The target is a methyltransferase from Bacillales, with this sequence: MYTTSEICQQFGQILNAKSKVSPTGCSVSLKRSFQAHVQGRKSSSVVPVGVSFEAIDAQGNALNLAEIAILQEEIPRFTEAAARQGLIVSALHNHWLFTEPVLMYLHIQSVEPPLHFAKKMAYCFSMLKSLPVPTNE

The starting design is an 84-residue minibinder: NDLEKRIEAGIDKAYEMLIAFRRKAKAILKRVPPSDPARIKKLKEKIQEAMKRLIRAIVANPLDLDKLAELIDEALAVFEKVAN

Modelled complex:
Amino acid sequence: MYTTSEICQQFGQILNAKSKVSPTGCSVSLKRSFQAHVQGRKSSSVVPVGVSFEAIDAQGNALNLAEIAILQEEIPRFTEAAARQGLIVSALHNHWLFTEPVLMYLHIQSVEPPLHFAKKMAYCFSMLKSLPVPTNE
Amino acid sequence: NDLEKRIEAGIDKAYEMLIAFRRKAKAILKRVPPSDPARIKKLKEKIQEAMKRLIRAIVANPLDLDKLAELIDEALAVFEKVAN
Repeated sequence: MYTTSEICQQFGQILNAKSKVSPTGCSVSLKRSFQAHVQGRKSSSVVPVGVSFEAIDAQGNALNLAEIAILQEEIPRFTEAAARQGLIVSALHNHWLFTEPVLMYLHIQSVEPPLHFAKKMAYCFSMLKSLPVPTNE
Repeated sequence: NDLEKRIEAGIDKAYEMLIAFRRKAKAILKRVPPSDPARIKKLKEKIQEAMKRLIRAIVANPLDLDKLAELIDEALAVFEKVAN
């Protein structure tokens, strides 16, 4: 029997990132490694990749959520992989205007064991041109 | 059913192997002196490509753990060569 804290640690190990346990769940903060500009200005904050779970129930299922900063050319393979894994793509949109490169933000959700979700997300990340990396700090 | 249980068990074992692989790769990377940033960069790139290849292999054939072990050994050998 694993506690939420123990599951959170494994969640981070699968996703190759530090995990942060909270009263209600777990989060992992990653980022894309390419340089981005908004209105011609460099930004390190516009390429986040967040993965989380919350509220593990008695059957071991959680609400799992992810938001991925993504390049237009990465979307077809990424969304195909997500769909084949049974994940729900809940949103695909921009956040910022006048970006270089063009930035999109893709949202994923599921209700399932959080470690199953982490493995599915690792697979989806393998479809990106570069793997998300741990956020500093 | 029995097939579903075998696939799930295979995936679980495969991710254990991947996590162990990642630890070994990190240990090899640490052996490269900080004064050799080009080799560090080259090794990081090799590790990233291997990670992608291994993750895809797990999904493609979760029941063939022998193949996964072979791919892991091949990747580690490449890392050792770059680090040395």

The site on the target combines helical residues, including Gln13, Ile14, Lys119, Ala122, Tyr123 and Ser126, with loop residues at Asn16 and from Leu128 to Leu131. The binder faces it with its first two helices.

None of these binders has been made or tested, so every structure and binding effect is a prediction. Each trial applies substitutions to the best binder so far, called the template.

## Trial 1: positions 19 and 22

The predicted effect of p.Ile19Gln + p.Arg22Ile on binding is detrimental, so the template stands. In helix 1, Ile19 only grazes target Gln13 and Ile14, whereas glutamine packs against Gln13 and hydrogen-bonds to its backbone. Isoleucine at 22 still meets target Asn16 but loses arginine's bond to that same Gln13 backbone. Neither substitution can be blamed individually.

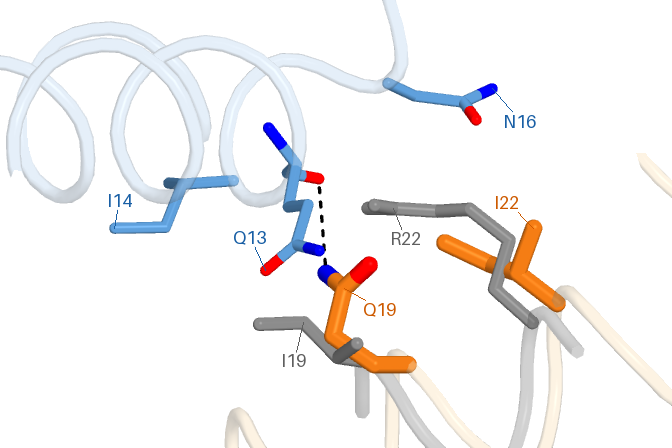
Substitutions p.Ile19Gln + p.Arg22Ile, with old side chains in gray, new ones in orange, and target Gln13, Ile14 and Asn16 in blue. Throughout, dashed lines are the polar contacts of just the one model drawn; the text follows the consensus of the predictions, so the two can differ.

## Trial 2: position 60

The substitution p.Ala60Glu leaves predicted affinity about as it is and is not kept. Ala60, in helix 2, has no steady partner, and the longer glutamate only brushes target Tyr123.

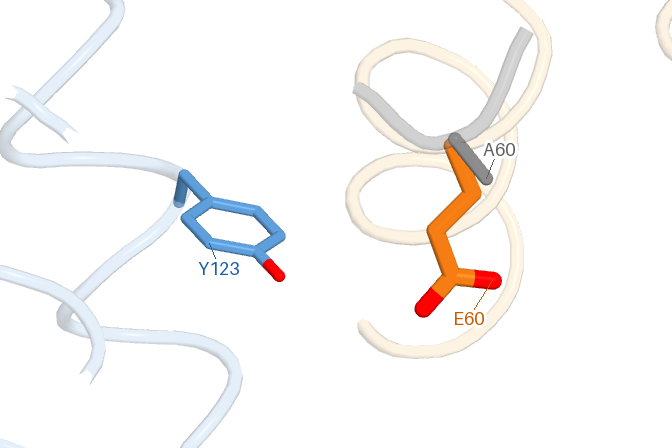
Substitution p.Ala60Glu with target Tyr123.

## Trial 3: position 59

Next to the template, the p.Val59Met variant is predicted to bind about equally well. Both hydrophobic side chains rest against target Tyr123 from helix 2, so extra length seems to add little. Valine stays.

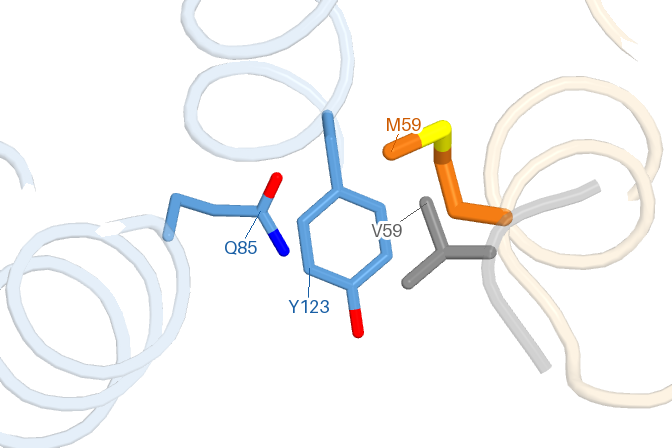
Substitution p.Val59Met with target Gln85 and Tyr123.

## Trial 4: position 52

Taken alone, p.Lys52Leu is expected to make binding far weaker and is dropped. From helix 2, Lys52 lies against target Ser126 and Leu131 and hydrogen-bonds to the backbone of Leu128 and Lys129. The leucine variant cannot be placed reliably on the target. A likely reason is that leucine lacks the amino group that engages this loop.

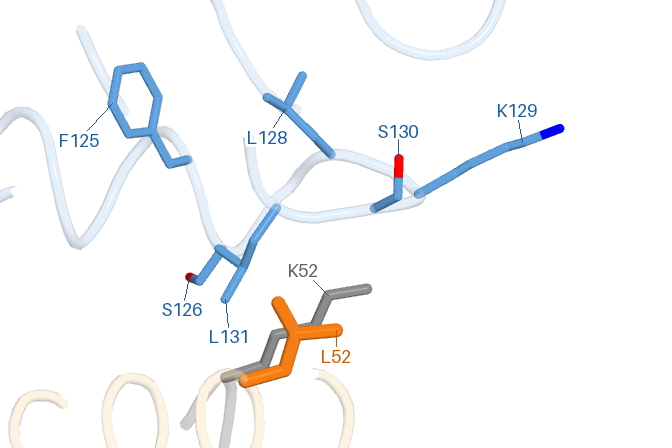
Substitution p.Lys52Leu with target Ser126, Leu128, Lys129 and Leu131.

## Trial 5: position 56

The modelled effect of p.Arg56Pro is roughly neutral, and arginine stays. Arg56, in helix 2, touches target Ser126 and Met127 and bonds to the Ser126 backbone, but sits near the target's similarly charged Arg77. Proline keeps only the Ser126 packing. Binder Lys52 trades its backbone bond with target Lys129 for one with Ser126, and binder Gln48 loses its bond to target Leu131. Reduced repulsion may offset the losses.

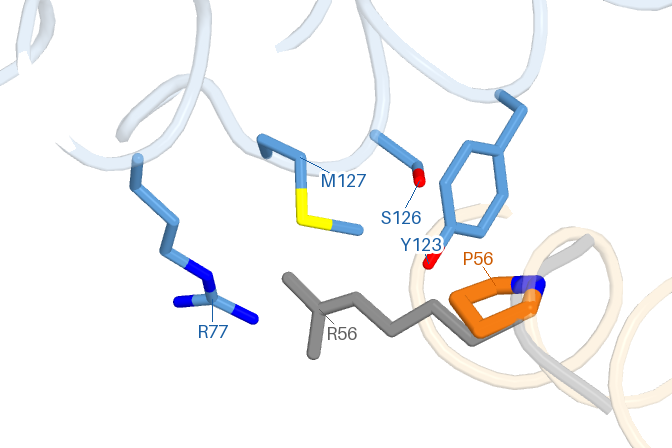
Substitution p.Arg56Pro with target Arg77, Ser126 and Met127.

## Trial 6: position 55

The substitution p.Ile55Met leaves computed affinity essentially unchanged and is not adopted. Ile55, in helix 2, sits against target Tyr123 and Ser126. Methionine retains only Ser126, while binder Tyr15 picks up target Ala122, perhaps an even exchange.

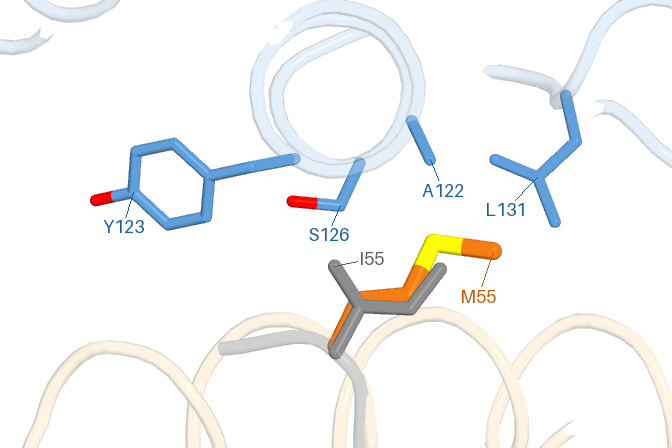
Substitution p.Ile55Met with target Ala122, Tyr123 and Ser126.

## Trial 7: positions 15 and 56

Compared with the template, p.Tyr15Met + p.Arg56Glu is predicted to bind far worse and is discarded. It removes the helix 1 tyrosine that lies against target Ile14 and Lys119 and bonds to the Lys119 backbone, along with the arginine that bonds to target Ser126. Glutamate might seem to suit nearby target Arg77, but no dependable complex emerges, and the two effects cannot be separated.

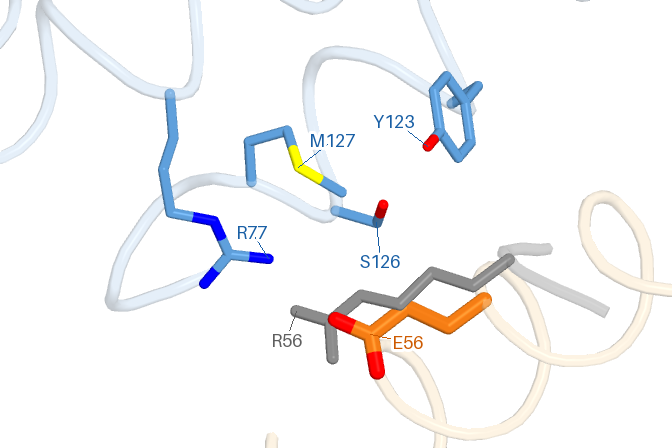
Substitution p.Arg56Glu with target Arg77, Ser126 and Met127.

## Trial 8: position 56

On its own, p.Arg56Leu is expected to loosen binding, so the template is unchanged. Leucine settles against target Tyr123 and gives up Ser126 and Met127. Proline also removes the charge but keeps Ser126 and is tolerated, which suggests that leaving Ser126 is the cost here.

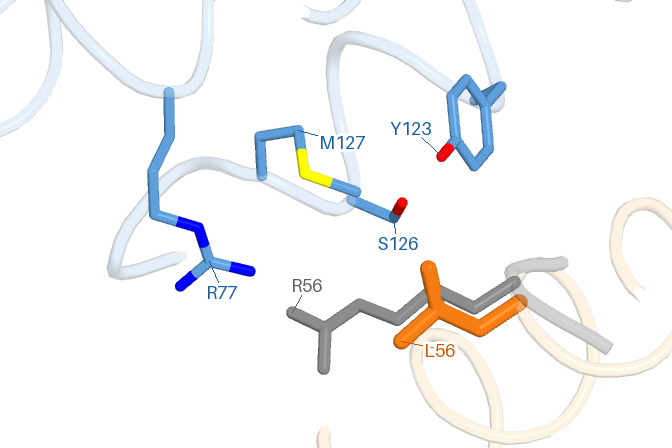
Substitution p.Arg56Leu with target Tyr123, Ser126 and Met127.

## Trial 9: position 51

The predicted effect of p.Met51Gln is favorable, and this variant becomes the template. Met51, in helix 2, scarcely reaches target Leu131, whereas glutamine packs against it. No new hydrogen bond appears, so the gain may come from fit: polar side chains can supply packing too.

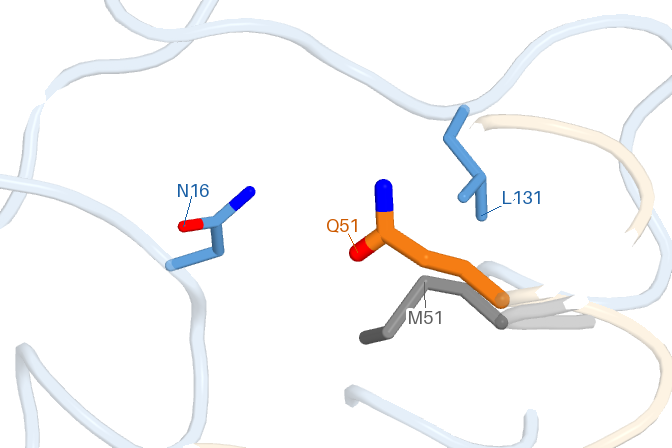
Substitution p.Met51Gln with target Asn16 and Leu131.

## Trial 10: position 60

On the new template, p.Ala60Glu leaves modelled affinity about where it is. Alanine makes no lasting contact, while glutamate hydrogen-bonds to target Tyr123, and binder Ile55 gains contact with target Ala122. The contacts do not explain why no benefit follows. Alanine stays.

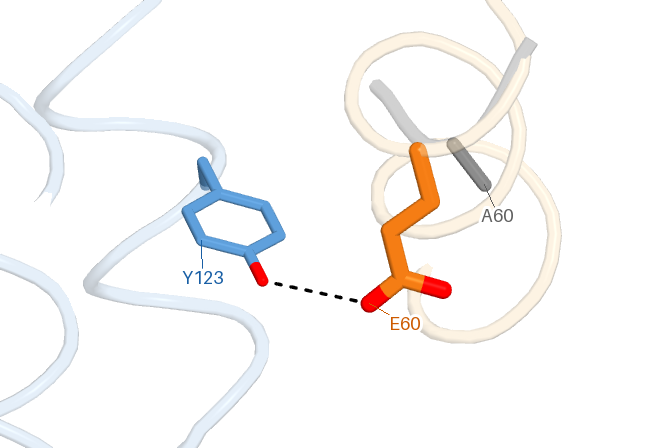
Substitution p.Ala60Glu with target Tyr123.

## Trial 11: position 23

Next to the template, the p.Arg23Glu variant binds about equally well in the prediction and is set aside. Neither side chain steadily engages the target from this helix 1 position, which probably explains why even a charge reversal is tolerated.

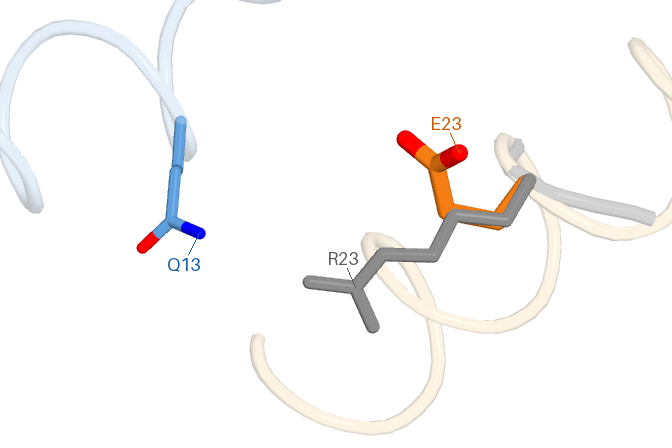
Substitution p.Arg23Glu with target Gln13.

## Trial 12: position 15

Taken alone, p.Tyr15Phe is expected to tighten binding and is carried forward. In the current template, Tyr15 touches target Ile14 and Lys119 without its earlier hydrogen bond. Phenylalanine keeps both contacts and adds target Ala122, although binder Ile11 loses touch with Lys119. Shedding a hydroxyl with no target partner plausibly lets the ring sit better on this largely nonpolar patch.

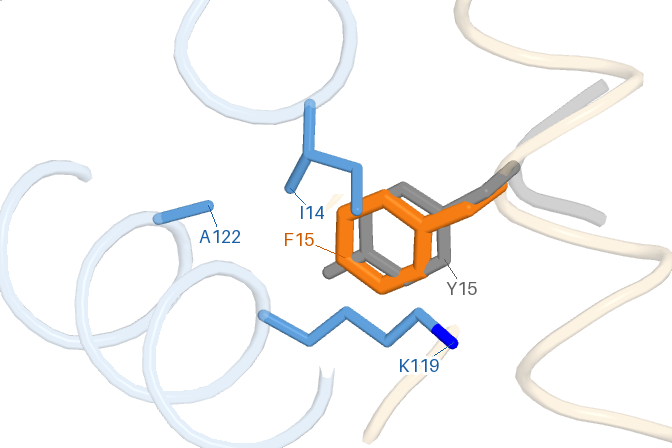
Substitution p.Tyr15Phe with target Ile14, Lys119 and Ala122.

## Trial 13: position 60

With binder Phe15 in place, the computed effect of p.Ala60Glu is roughly neutral. Unlike alanine, glutamate both bonds to and packs against target Tyr123, and binder Ile55 again reaches target Ala122. The cost of drawing a carboxylate out of water may cancel these gains. The template stands.

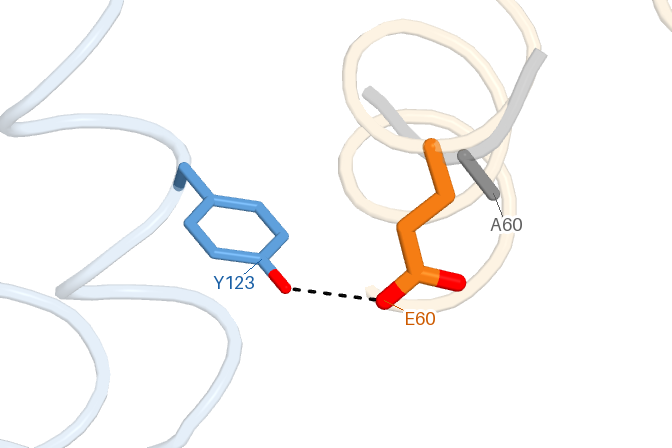
Substitution p.Ala60Glu with target Tyr123.

## Trial 14: positions 48 and 56

The pair p.Gln48Thr + p.Arg56Gln greatly weakens predicted affinity and is rejected. Gln48, in helix 2, contacts target Ser130 and Leu131 and bonds to the Leu131 backbone. The shorter threonine keeps only the Leu131 packing, and binder Gln51 loses that residue. Glutamine at 56 preserves the backbone bond to target Ser126 but shifts its packing to Met127. A looser hold on the loop may contribute, though neither substitution is isolated.

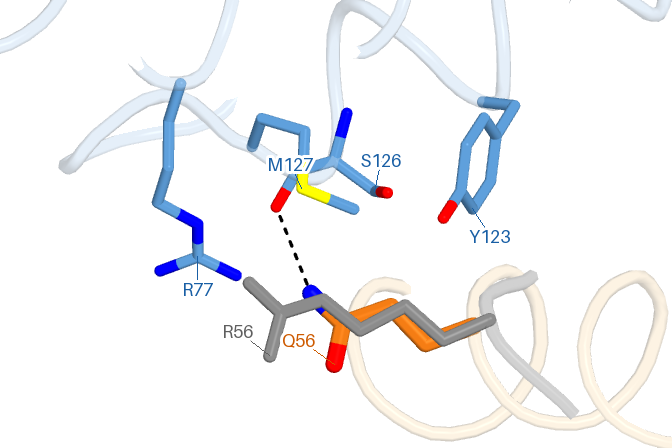
Substitution p.Arg56Gln with target Arg77, Ser126 and Met127.

## Trial 15: positions 14 and 48

Compared with the template, p.Ala14Gly + p.Gln48Asp is predicted to bind better, and both substitutions are kept. Binder position 14, in helix 1, has no steady target contact before or after. Aspartate at 48 retains target Ser130 and the Leu131 backbone bond but loses the Leu131 packing. These contacts do not account for the gain, and the credit belongs to the pair.

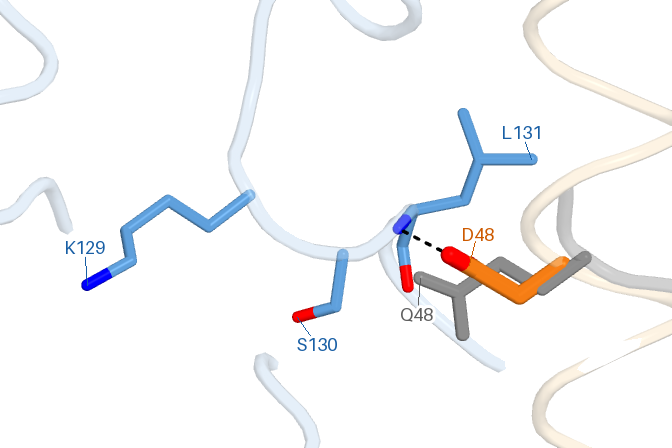
Substitution p.Gln48Asp with target Lys129, Ser130 and Leu131.

## Trial 16: position 55

By itself, p.Ile55Arg is expected to make binding much weaker, so isoleucine stays. Arginine leaves target Tyr123, packs against Ala122, Ser126 and Leu131, and bonds to the Ala122 backbone. Binder Asp48 shifts its packing from target Ser130 to Leu131, and binder Arg22 loses a backbone bond to target Ile14. Methionine also leaves Tyr123 without penalty, so arginine's charge or bulk is the likelier problem.

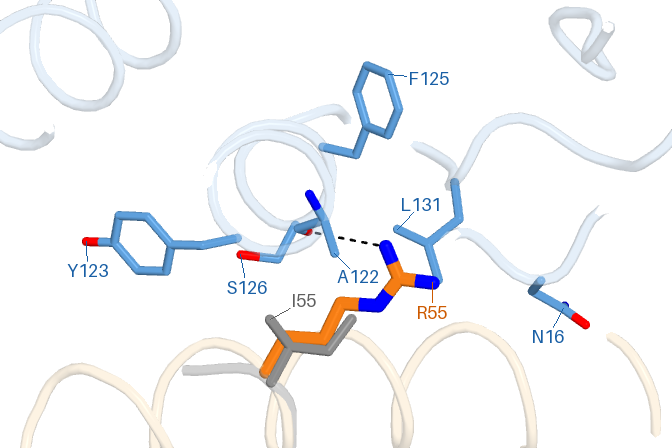
Substitution p.Ile55Arg with target Ala122, Tyr123, Ser126 and Leu131.

## Trial 17: position 15

The predicted effect of p.Phe15Asp is strongly detrimental, and phenylalanine stays. Aspartate still touches target Lys119 and forms a salt bridge with it, but loses Ile14 and Ala122. An ion pair apparently cannot replace the ring's nonpolar coverage.

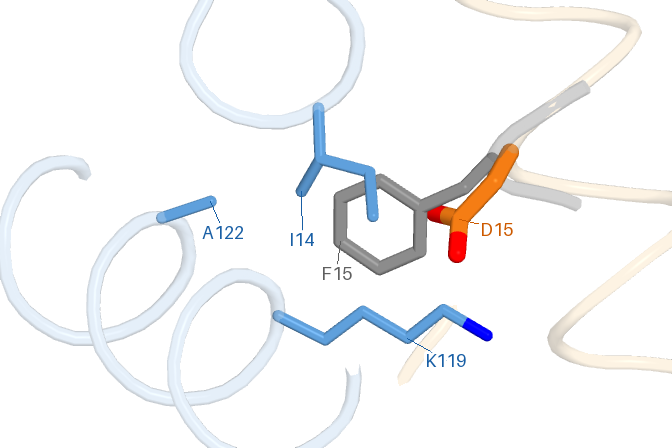
Substitution p.Phe15Asp with target Ile14, Lys119 and Ala122.

## Trial 18: position 8

The substitution p.Glu8Asn leaves predicted affinity much as it is and is not kept. Glu8, in helix 1, hydrogen-bonds to target His116, while the shorter asparagine finds no steady partner. That bond seems to contribute little.

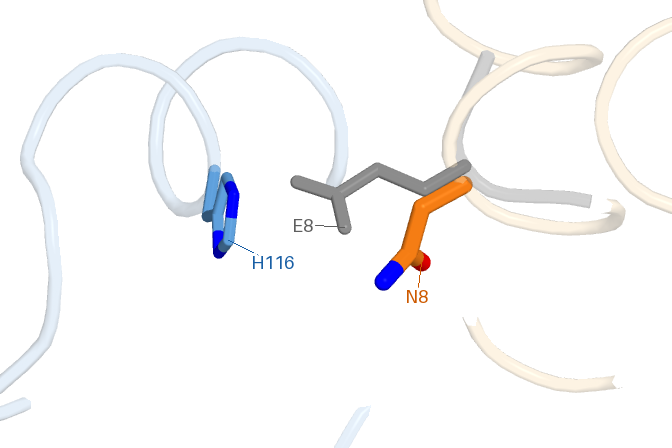
Substitution p.Glu8Asn with target His116.

## What the target wants

The best design carries p.Ala14Gly + p.Tyr15Phe + p.Gln48Asp + p.Met51Gln and is predicted to bind far better than the start: NDLEKRIEAGIDKGFEMLIAFRRKAKAILKRVPPSDPARIKKLKEKIDEAQKRLIRAIVANPLDLDKLAELIDEALAVFEKVAN

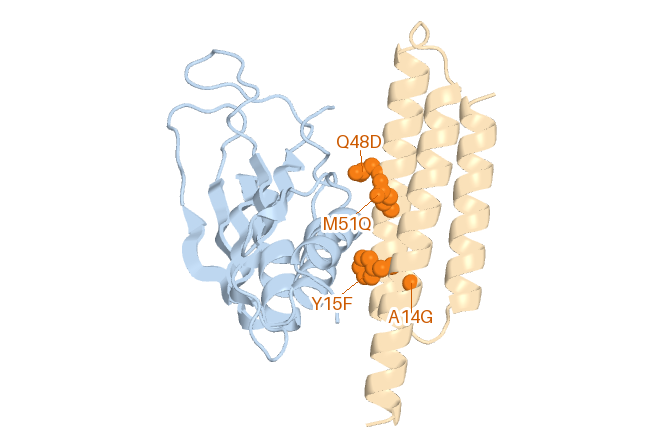
The whole final complex, with the target in pale blue, the binder in pale orange, and side chains that differ from the start as orange spheres.

On binder helix 1, the predictions favor a nonpolar aromatic ring at 15, covering target Ile14, Lys119 and Ala122. Around it, binder Asp12 forms a salt bridge with target Lys119, binder Ile19 packs against target Gln13 and Ile14, and binder Arg22 bonds to their backbones, though none of these three is varied alone.

On helix 2, they favor lysine at 52 to hydrogen-bond to the target loop's backbone, glutamine at 51 against target Leu131, and aspartate at 48 when paired with glycine at 14 in helix 1. Hydrophobic side chains suit binder positions 55 and 59, near target Tyr123, and position 56 seems best kept in touch with target Ser126.

The predictions argue against aspartate at 15, arginine at 55, and leucine at 52 or 56. The substitutions tried at binder positions 8, 23 and 60 make little difference, and an added hydrogen bond or salt bridge is no guarantee of better predicted binding.